The target is arsenate reductase from Flavobacteriales.

Target sequence: MHYNQNELVLLYNSERAKDRKTLAYALTVTSKINRQDLNAVRLSDTMLVMMLDRLGMDCKSLLNKADPYYQTYIRGKEMEPGDWYSVVKHRPSLLRAPVALYRGKAIVCETPTDVYKIAGNPVVI

Starting nanobody, numbered sequentially along the chain: QVQLVESGGGLVQAGDSLRLSCAASGLTISDYIMGWFRQAPGREREFVASIDSGGSTPYGTDSVKGRFAISRDNAKNTMYLQMNSLKPEDTAVYYCAAIDAEGPYDPKVYWGQGTQVTVSS

Here is the predicted structure of the unmutated complex.
Amino acid sequence: MHYNQNELVLLYNSERAKDRKTLAYALTVTSKINRQDLNAVRLSDTMLVMMLDRLGMDCKSLLNKADPYYQTYIRGKEMEPGDWYSVVKHRPSLLRAPVALYRGKAIVCETPTDVYKIAGNPVVI
Amino acid sequence: QVQLVESGGGLVQAGDSLRLSCAASGLTISDYIMGWFRQAPGREREFVASIDSGGSTPYGTDSVKGRFAISRDNAKNTMYLQMNSLKPEDTAVYYCAAIDAEGPYDPKVYWGQGTQVTVSS
């Protein structure tokens, strides 16, 4: 995966309706979308570190607790940061998604309209 | 065949109002996320305002709050942008877009051809 600050990068799970809807809302922010399907993406340690830093989160916090793999193998465990990166790189679909990255900002989109927060100061008008 | 046609642009003075229209054919606008974008010379196209398929809460860039309002008339299959208290920095080509968010795999975007808005000081 490569990163261009002039594009909105959206990490999303193409199998989830919420994530596909968030992608559609992201197109109202900019036409320059770099969509990265978590079912096919290859993440690097560098990308993960940058993303976590911009989110202000640790790696375990960015994992989807509702995922059956999380419940079976992750819950209750503590690891060094590099071990967490290995887990995520082998199973990117574990990430809480969607995650939007744009012009030095990153957010986790809990709802599809949260993507508006990545591009300046969206407000109700 | 889907078509979006913007109209209502023109040359106005600072402080004036304009109402832009986006007439749609080949789709039903209430099924789509509808949005307005603008592009000034030498700048990237930027988001102005949008209204989702549910028609509930319109969003827009903060520089237009209190001045612009987005709405739609489903009976006429037309979206509007009411622009009040226009400023020279609002000068741009304004585009409407319809975004199909309900497809199972890829959203699809339909774009209008644009209408020029020029605000002289």

All structures and effects on binding are computed predictions, not measurements.

## Trial 1: P107T

P107T replaces a proline in the binder's CDR3 loop that rests on the target's helical residues Leu23, Ala24 and Leu27. When it is introduced, the predicted complex is about as tight as before, so the starting design stays. Threonine loses Leu23 but keeps Ala24 and Leu27, which apparently suffices here.

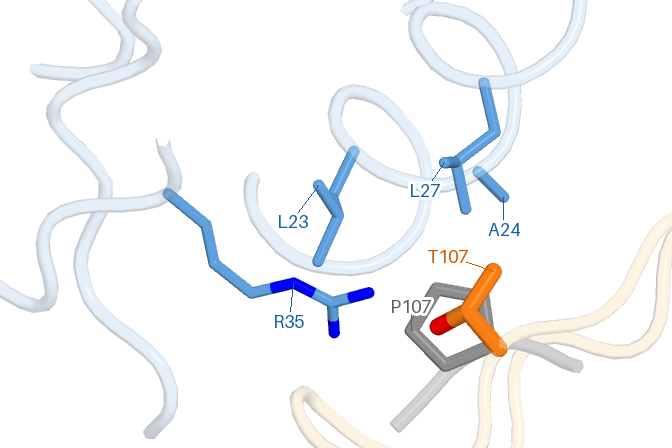
P107T, with the old side chain in gray, the new one in orange and target Leu23, Ala24, Leu27 and Arg35 in blue. Dashes in these pictures mark polar contacts in a single prediction; the description keeps to bonds found in a majority of the models.

## Trial 2: S50A and P107L

S50A removes a CDR2 hydroxyl that has no stable target contact, while P107L replaces the same helix-facing proline. The binder's predicted hold loosens, and both are dropped. No reliable bound structure emerges, so contacts cannot show which substitution is responsible.

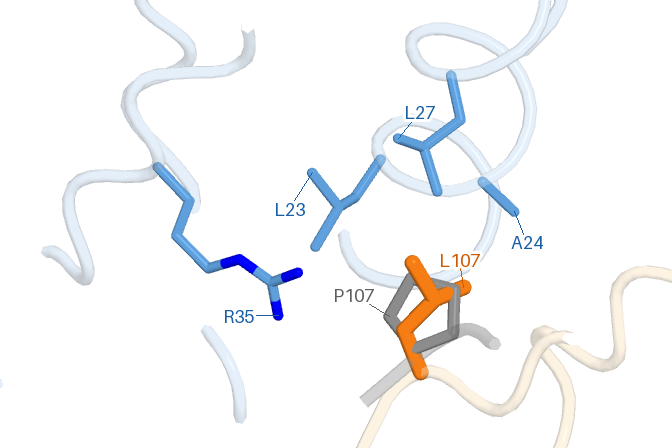
P107L beside target Leu23, Ala24, Leu27 and Arg35.

## Trial 3: D52N

D52N neutralizes a CDR2 aspartate that makes no consistent contact with the target. With it, the binder likely ranks below the starting design, which is retained. The variant cannot be placed confidently on the target, leaving the loss unexplained.

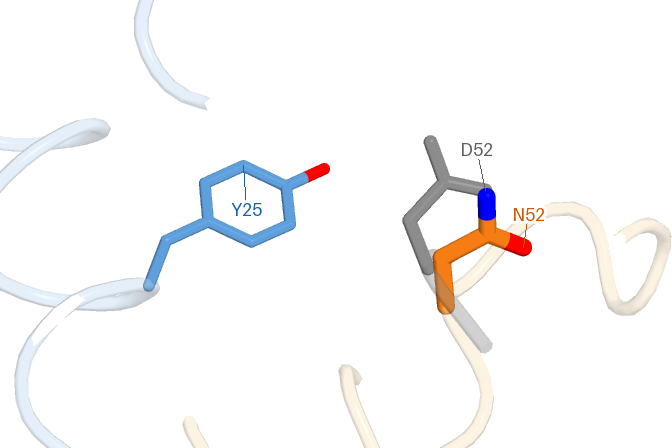
D52N beside target Tyr25.

## Trial 4: P107L

P107L alone replaces the proline lying against target Leu23, Ala24 and Leu27. The modelled complex is about equally tight, and the proline stays. Leucine still covers Leu23 and Leu27, plausibly an even hydrophobic exchange. The loss in trial 2 therefore points to S50A or to the combination.

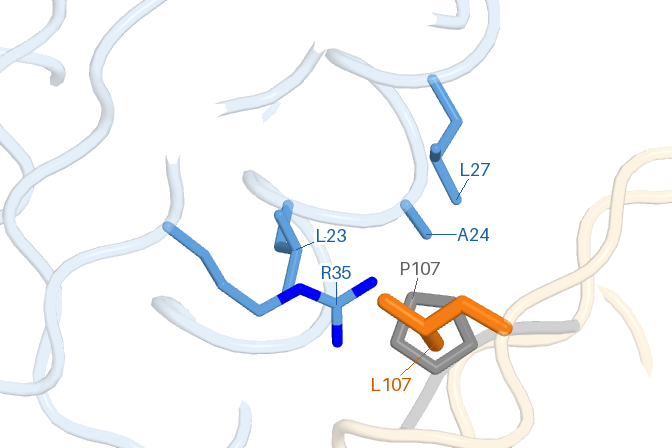
P107L beside target Leu23, Ala24, Leu27 and Arg35.

## Trial 5: S50N

S50N exchanges the binder's unengaged serine for a longer amide side chain. The predicted hold tightens, and this becomes the best design so far. Asn50 hydrogen-bonds to target Thr28 and Tyr116 and packs against Thr28, suggesting that it reaches hydroxyls too distant for serine. Binder Phe47 also moves from target Tyr116 to Pro122.

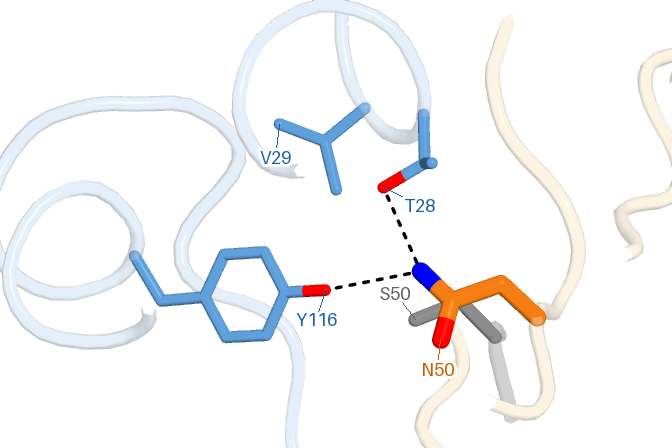
S50N beside target Thr28, Val29 and Tyr116.

## Trial 6: I33L and P107F

I33L reshapes a CDR1 side chain touching target Ala24, Tyr25 and Thr28. P107F enlarges the residue that now meets target Arg20, Leu23, Ala24 and Leu27. With both, the binder likely ranks far below the best design so far, and neither is kept. Either could disturb the fit against the helix, but no dependable structure is available to show this.

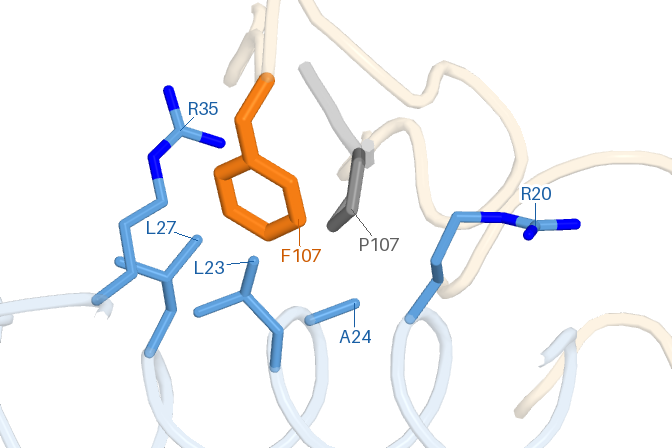
P107F beside target Arg20, Leu23, Ala24, Leu27 and Arg35.

## Trial 7: Y105F and P107D

Y105F removes the hydroxyl from a CDR3 tyrosine grazing target Arg20, and P107D puts a charge in place of the proline on the helix. When they are introduced, the predicted complex is much weaker, and both are discarded. The binding geometry is uncertain. A carboxylate beside the target's leucines could be costly, though its effect cannot be separated from that of Y105F.

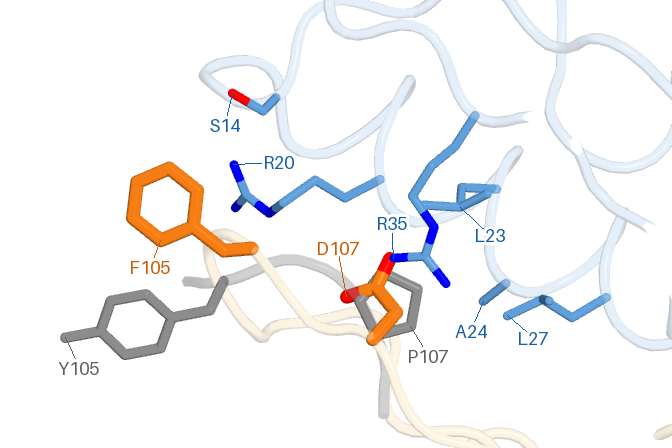
P107D and Y105F beside target Ser14, Arg20, Leu23, Ala24, Leu27 and Arg35.

## Trial 8: P104S

P104S replaces a CDR3 proline that only brushes target Arg20. The computed hold is neither tighter nor looser, so the substitution is not adopted. Serine remains just as peripheral, which may explain the tolerance, although the binder shifts and its Glu44 trades a salt bridge with target Lys32 for one with Arg103.

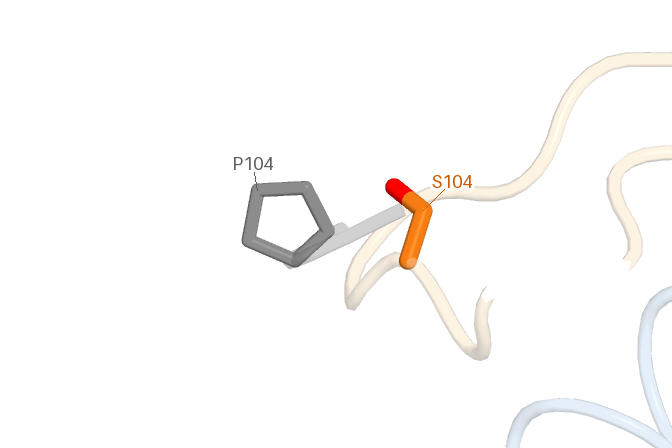
P104S, with the old binder laid onto the new pose and no target residue close enough to draw.

## Trial 9: N50R and Y59I

N50R replaces the asparagine bonded to target Thr28 and Tyr116. Y59I replaces a CDR2 tyrosine lying on target Tyr116, Pro122, Val123 and Val124. With the pair, the binder likely ranks above the best design so far, and both are carried forward.

Arg50 hydrogen-bonds to target Tyr25 and packs against it and Thr113. Ile59 keeps the strand contacts and exchanges Tyr116 for Thr113, while binder Phe37 and Phe47 take up Tyr116. Arginine's reach and isoleucine's fit on a nonpolar strand may both help, but neither is tested alone.

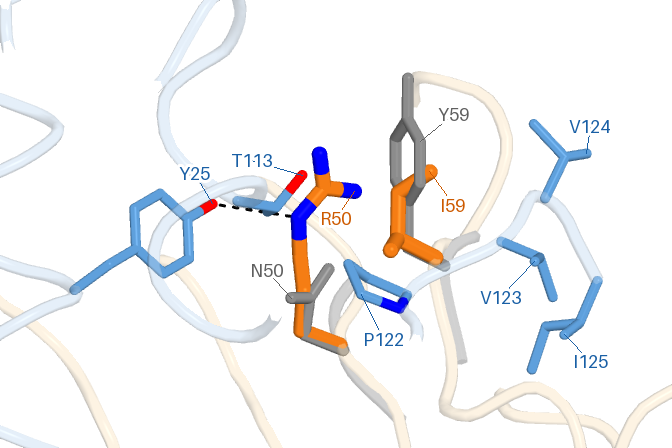
Y59I and N50R beside target Tyr25, Thr113 and Pro122 to Ile125, with the old binder laid onto the new pose.

## Trial 10: V109R

V109R puts a long, charged side chain in place of a CDR3 valine touching target Thr28. When it is introduced, predicted binding is essentially unchanged, and valine stays. Arg109 lies on target Leu27 and hydrogen-bonds to the backbone of Leu27, Thr30 and Ser31. These gains may be offset by the framework's lost contacts with target Tyr116 and Arg103.

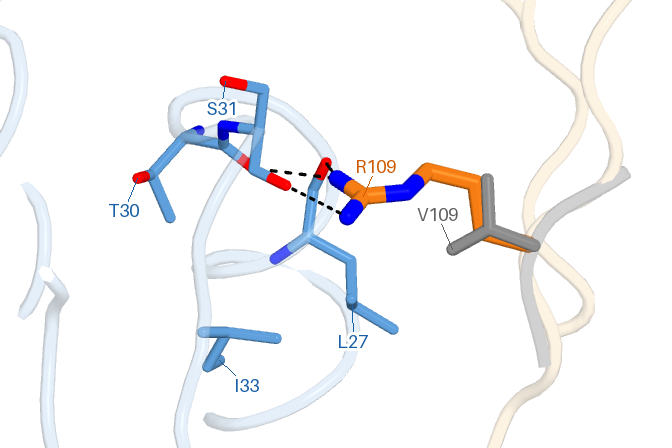
V109R beside target Leu27, Thr30, Ser31 and Ile33, with the old binder laid onto the new pose.

## Trial 11: I59T and G103Y

I59T shrinks the side chain covering target Thr113 and Pro122 to Val124, while G103Y adds a ring to a CDR3 glycine skimming target Arg20. The predicted hold becomes far looser, and both are rejected. Thr59 retains only Val123, Tyr103 still hardly reaches Arg20, and binder Asp62 loses its hydrogen bonds to target Asn121. Poorer strand packing is a plausible cause, although G103Y may contribute.

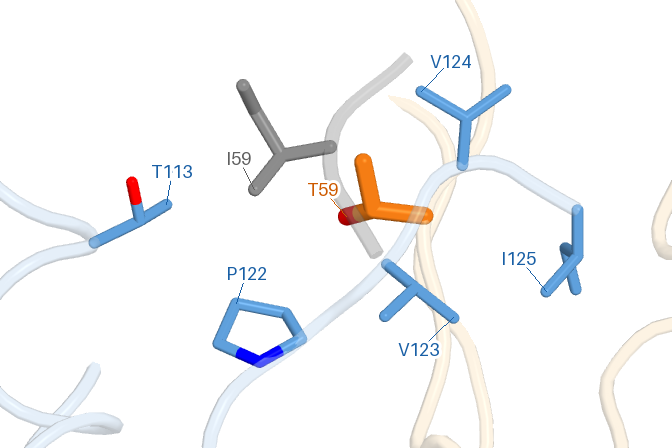
I59T beside target Thr113 and Pro122 to Ile125.

## Trial 12: P107M

P107M puts a flexible chain in place of the ring seated on target Leu23, Ala24 and Leu27. With it, the binder likely ranks far below the best design so far, so proline remains. Methionine touches target Arg20 and Leu23 but leaves Ala24 and Leu27, and binder Asp106 loses its salt bridge to target Arg35. In this design, proline may hold the neighbouring loop in position.

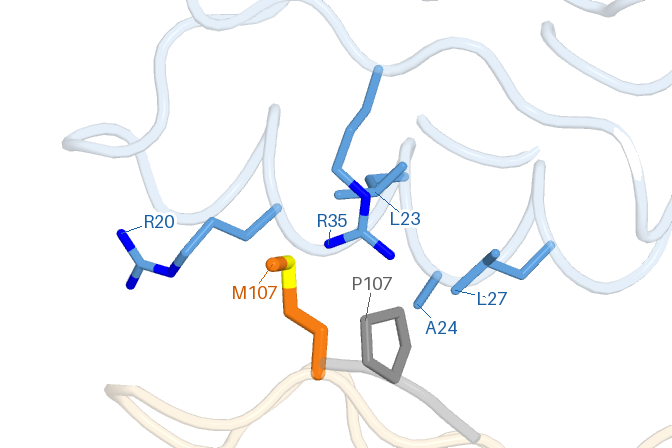
P107M beside target Arg20, Leu23, Ala24, Leu27 and Arg35.

## Trial 13: A101G

A101G removes the methyl group of a CDR3 alanine resting against target Lys21. The modelled complex is much weaker, and alanine is kept. Glycine only grazes target Lys21 and Ala24. Binder Glu102 gains a salt bridge to Lys21, but contacts with target Asn121 and Ile125 are lost. Reduced packing and a more flexible loop may outweigh the gain.

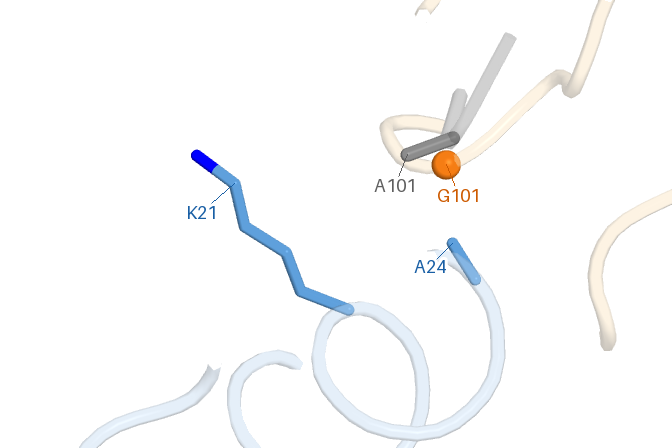
A101G beside target Lys21 and Ala24.

## Trial 14: P58G

P58G replaces a CDR2 proline whose backbone hydrogen-bonds to that of target Ile125. The expected hold is far looser, and the substitution is dropped. Gly58 makes no lasting contact, the binder shifts, and its Thr57 and Ile59 lose packing along target Pro122 to Val124. Proline's rigidity probably keeps this segment shaped for strand pairing.

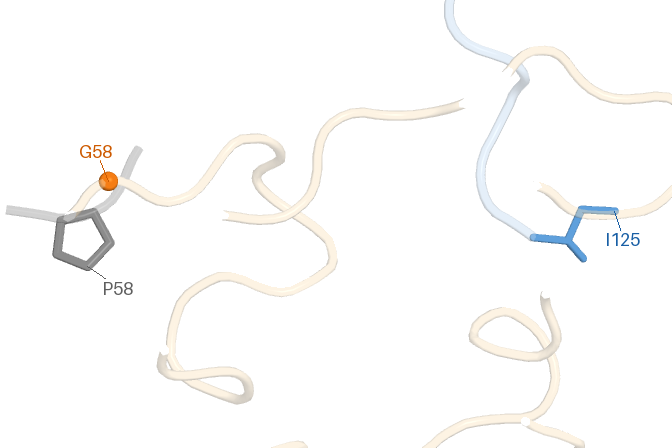
P58G beside target Ile125.

## Trial 15: P107T

P107T again replaces the proline on target Leu23, Ala24 and Leu27, now in a binder carrying Arg50 and Ile59. With it, the binder likely ranks far below the best design so far, which stands. Thr107 keeps Leu23 and Ala24 and forms hydrogen bonds with target Arg20 and Arg35, but the framework loses target Tyr116 and Arg103. The contrast with trial 1 suggests that tolerance here depends on the rest of the interface.

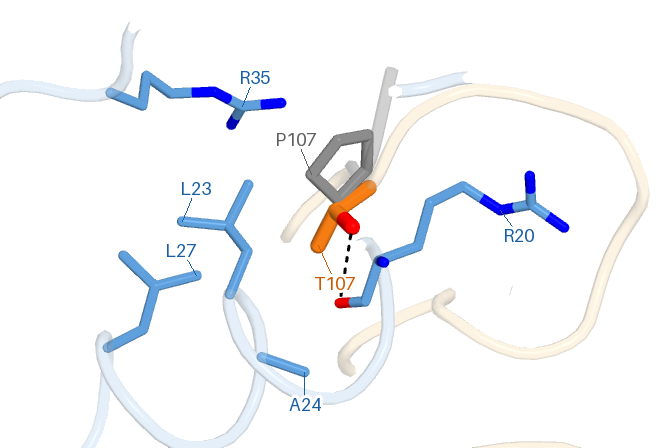
P107T beside target Arg20, Leu23, Ala24, Leu27 and Arg35, with the old binder laid onto the new pose.

## Trial 16: I33H

I33H places a polar ring where the binder's isoleucine touches target Lys21 and Tyr25. When it is introduced, the predicted complex is tighter, and the substitution is kept. His33 packs only against Tyr25, while binder Tyr105 settles onto target Ser14 and Arg20. The gain may reflect favorable contact between the rings or better seating of CDR3.

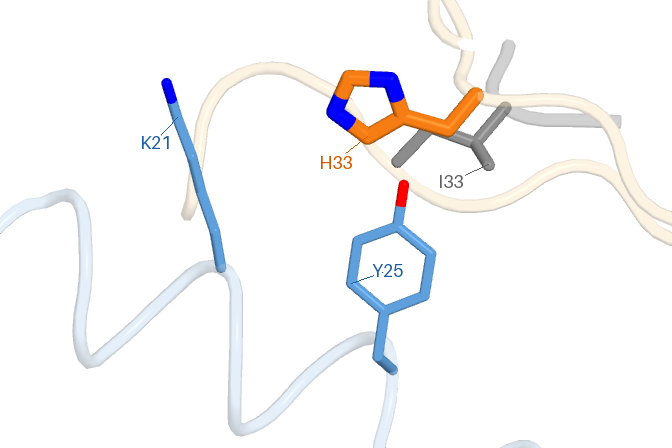
I33H beside target Lys21 and Tyr25.

## The final design and what the predictions favor

The best design overall carries I33H, S50R and Y59I relative to the start, and is predicted to bind far better.

Final sequence: QVQLVESGGGLVQAGDSLRLSCAASGLTISDYHMGWFRQAPGREREFVARIDSGGSTPIGTDSVKGRFAISRDNAKNTMYLQMNSLKPEDTAVYYCAAIDAEGPYDPKVYWGQGTQVTVSS

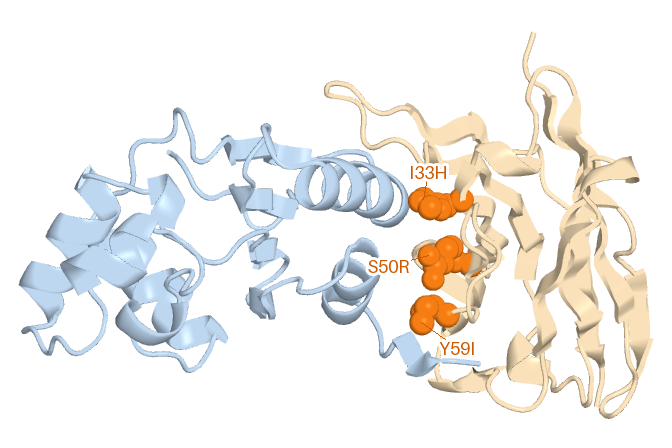
The final complex, with the target in pale blue, the binder in pale orange and side chains that differ from the start as orange spheres.

Along the target's terminal segment, Asn121 to Ile125, the predictions favor backbone pairing through binder Pro58, Gly60 and Asp62, with a rigid proline at 58 and a hydrophobic side chain at 59. Near target Tyr25, they favor histidine at binder position 33 and a hydrogen-bond donor longer than serine at 50, with arginine plus Ile59 the best combination tried. Framework Phe37 and Phe47 cover target Tyr116.

Against the target helix from Arg20 to Thr28, the predictions favor keeping the binder's compact, nonpolar Ala101 and Pro107, with Asp106 paired to target Arg35 nearby. They argue against glycine at 58 or 101, against I59T combined with G103Y, and against replacing Pro107 once Arg50 and Ile59 are present. New polar contacts bring no predicted benefit in the CDR3 variants that also give up contacts elsewhere.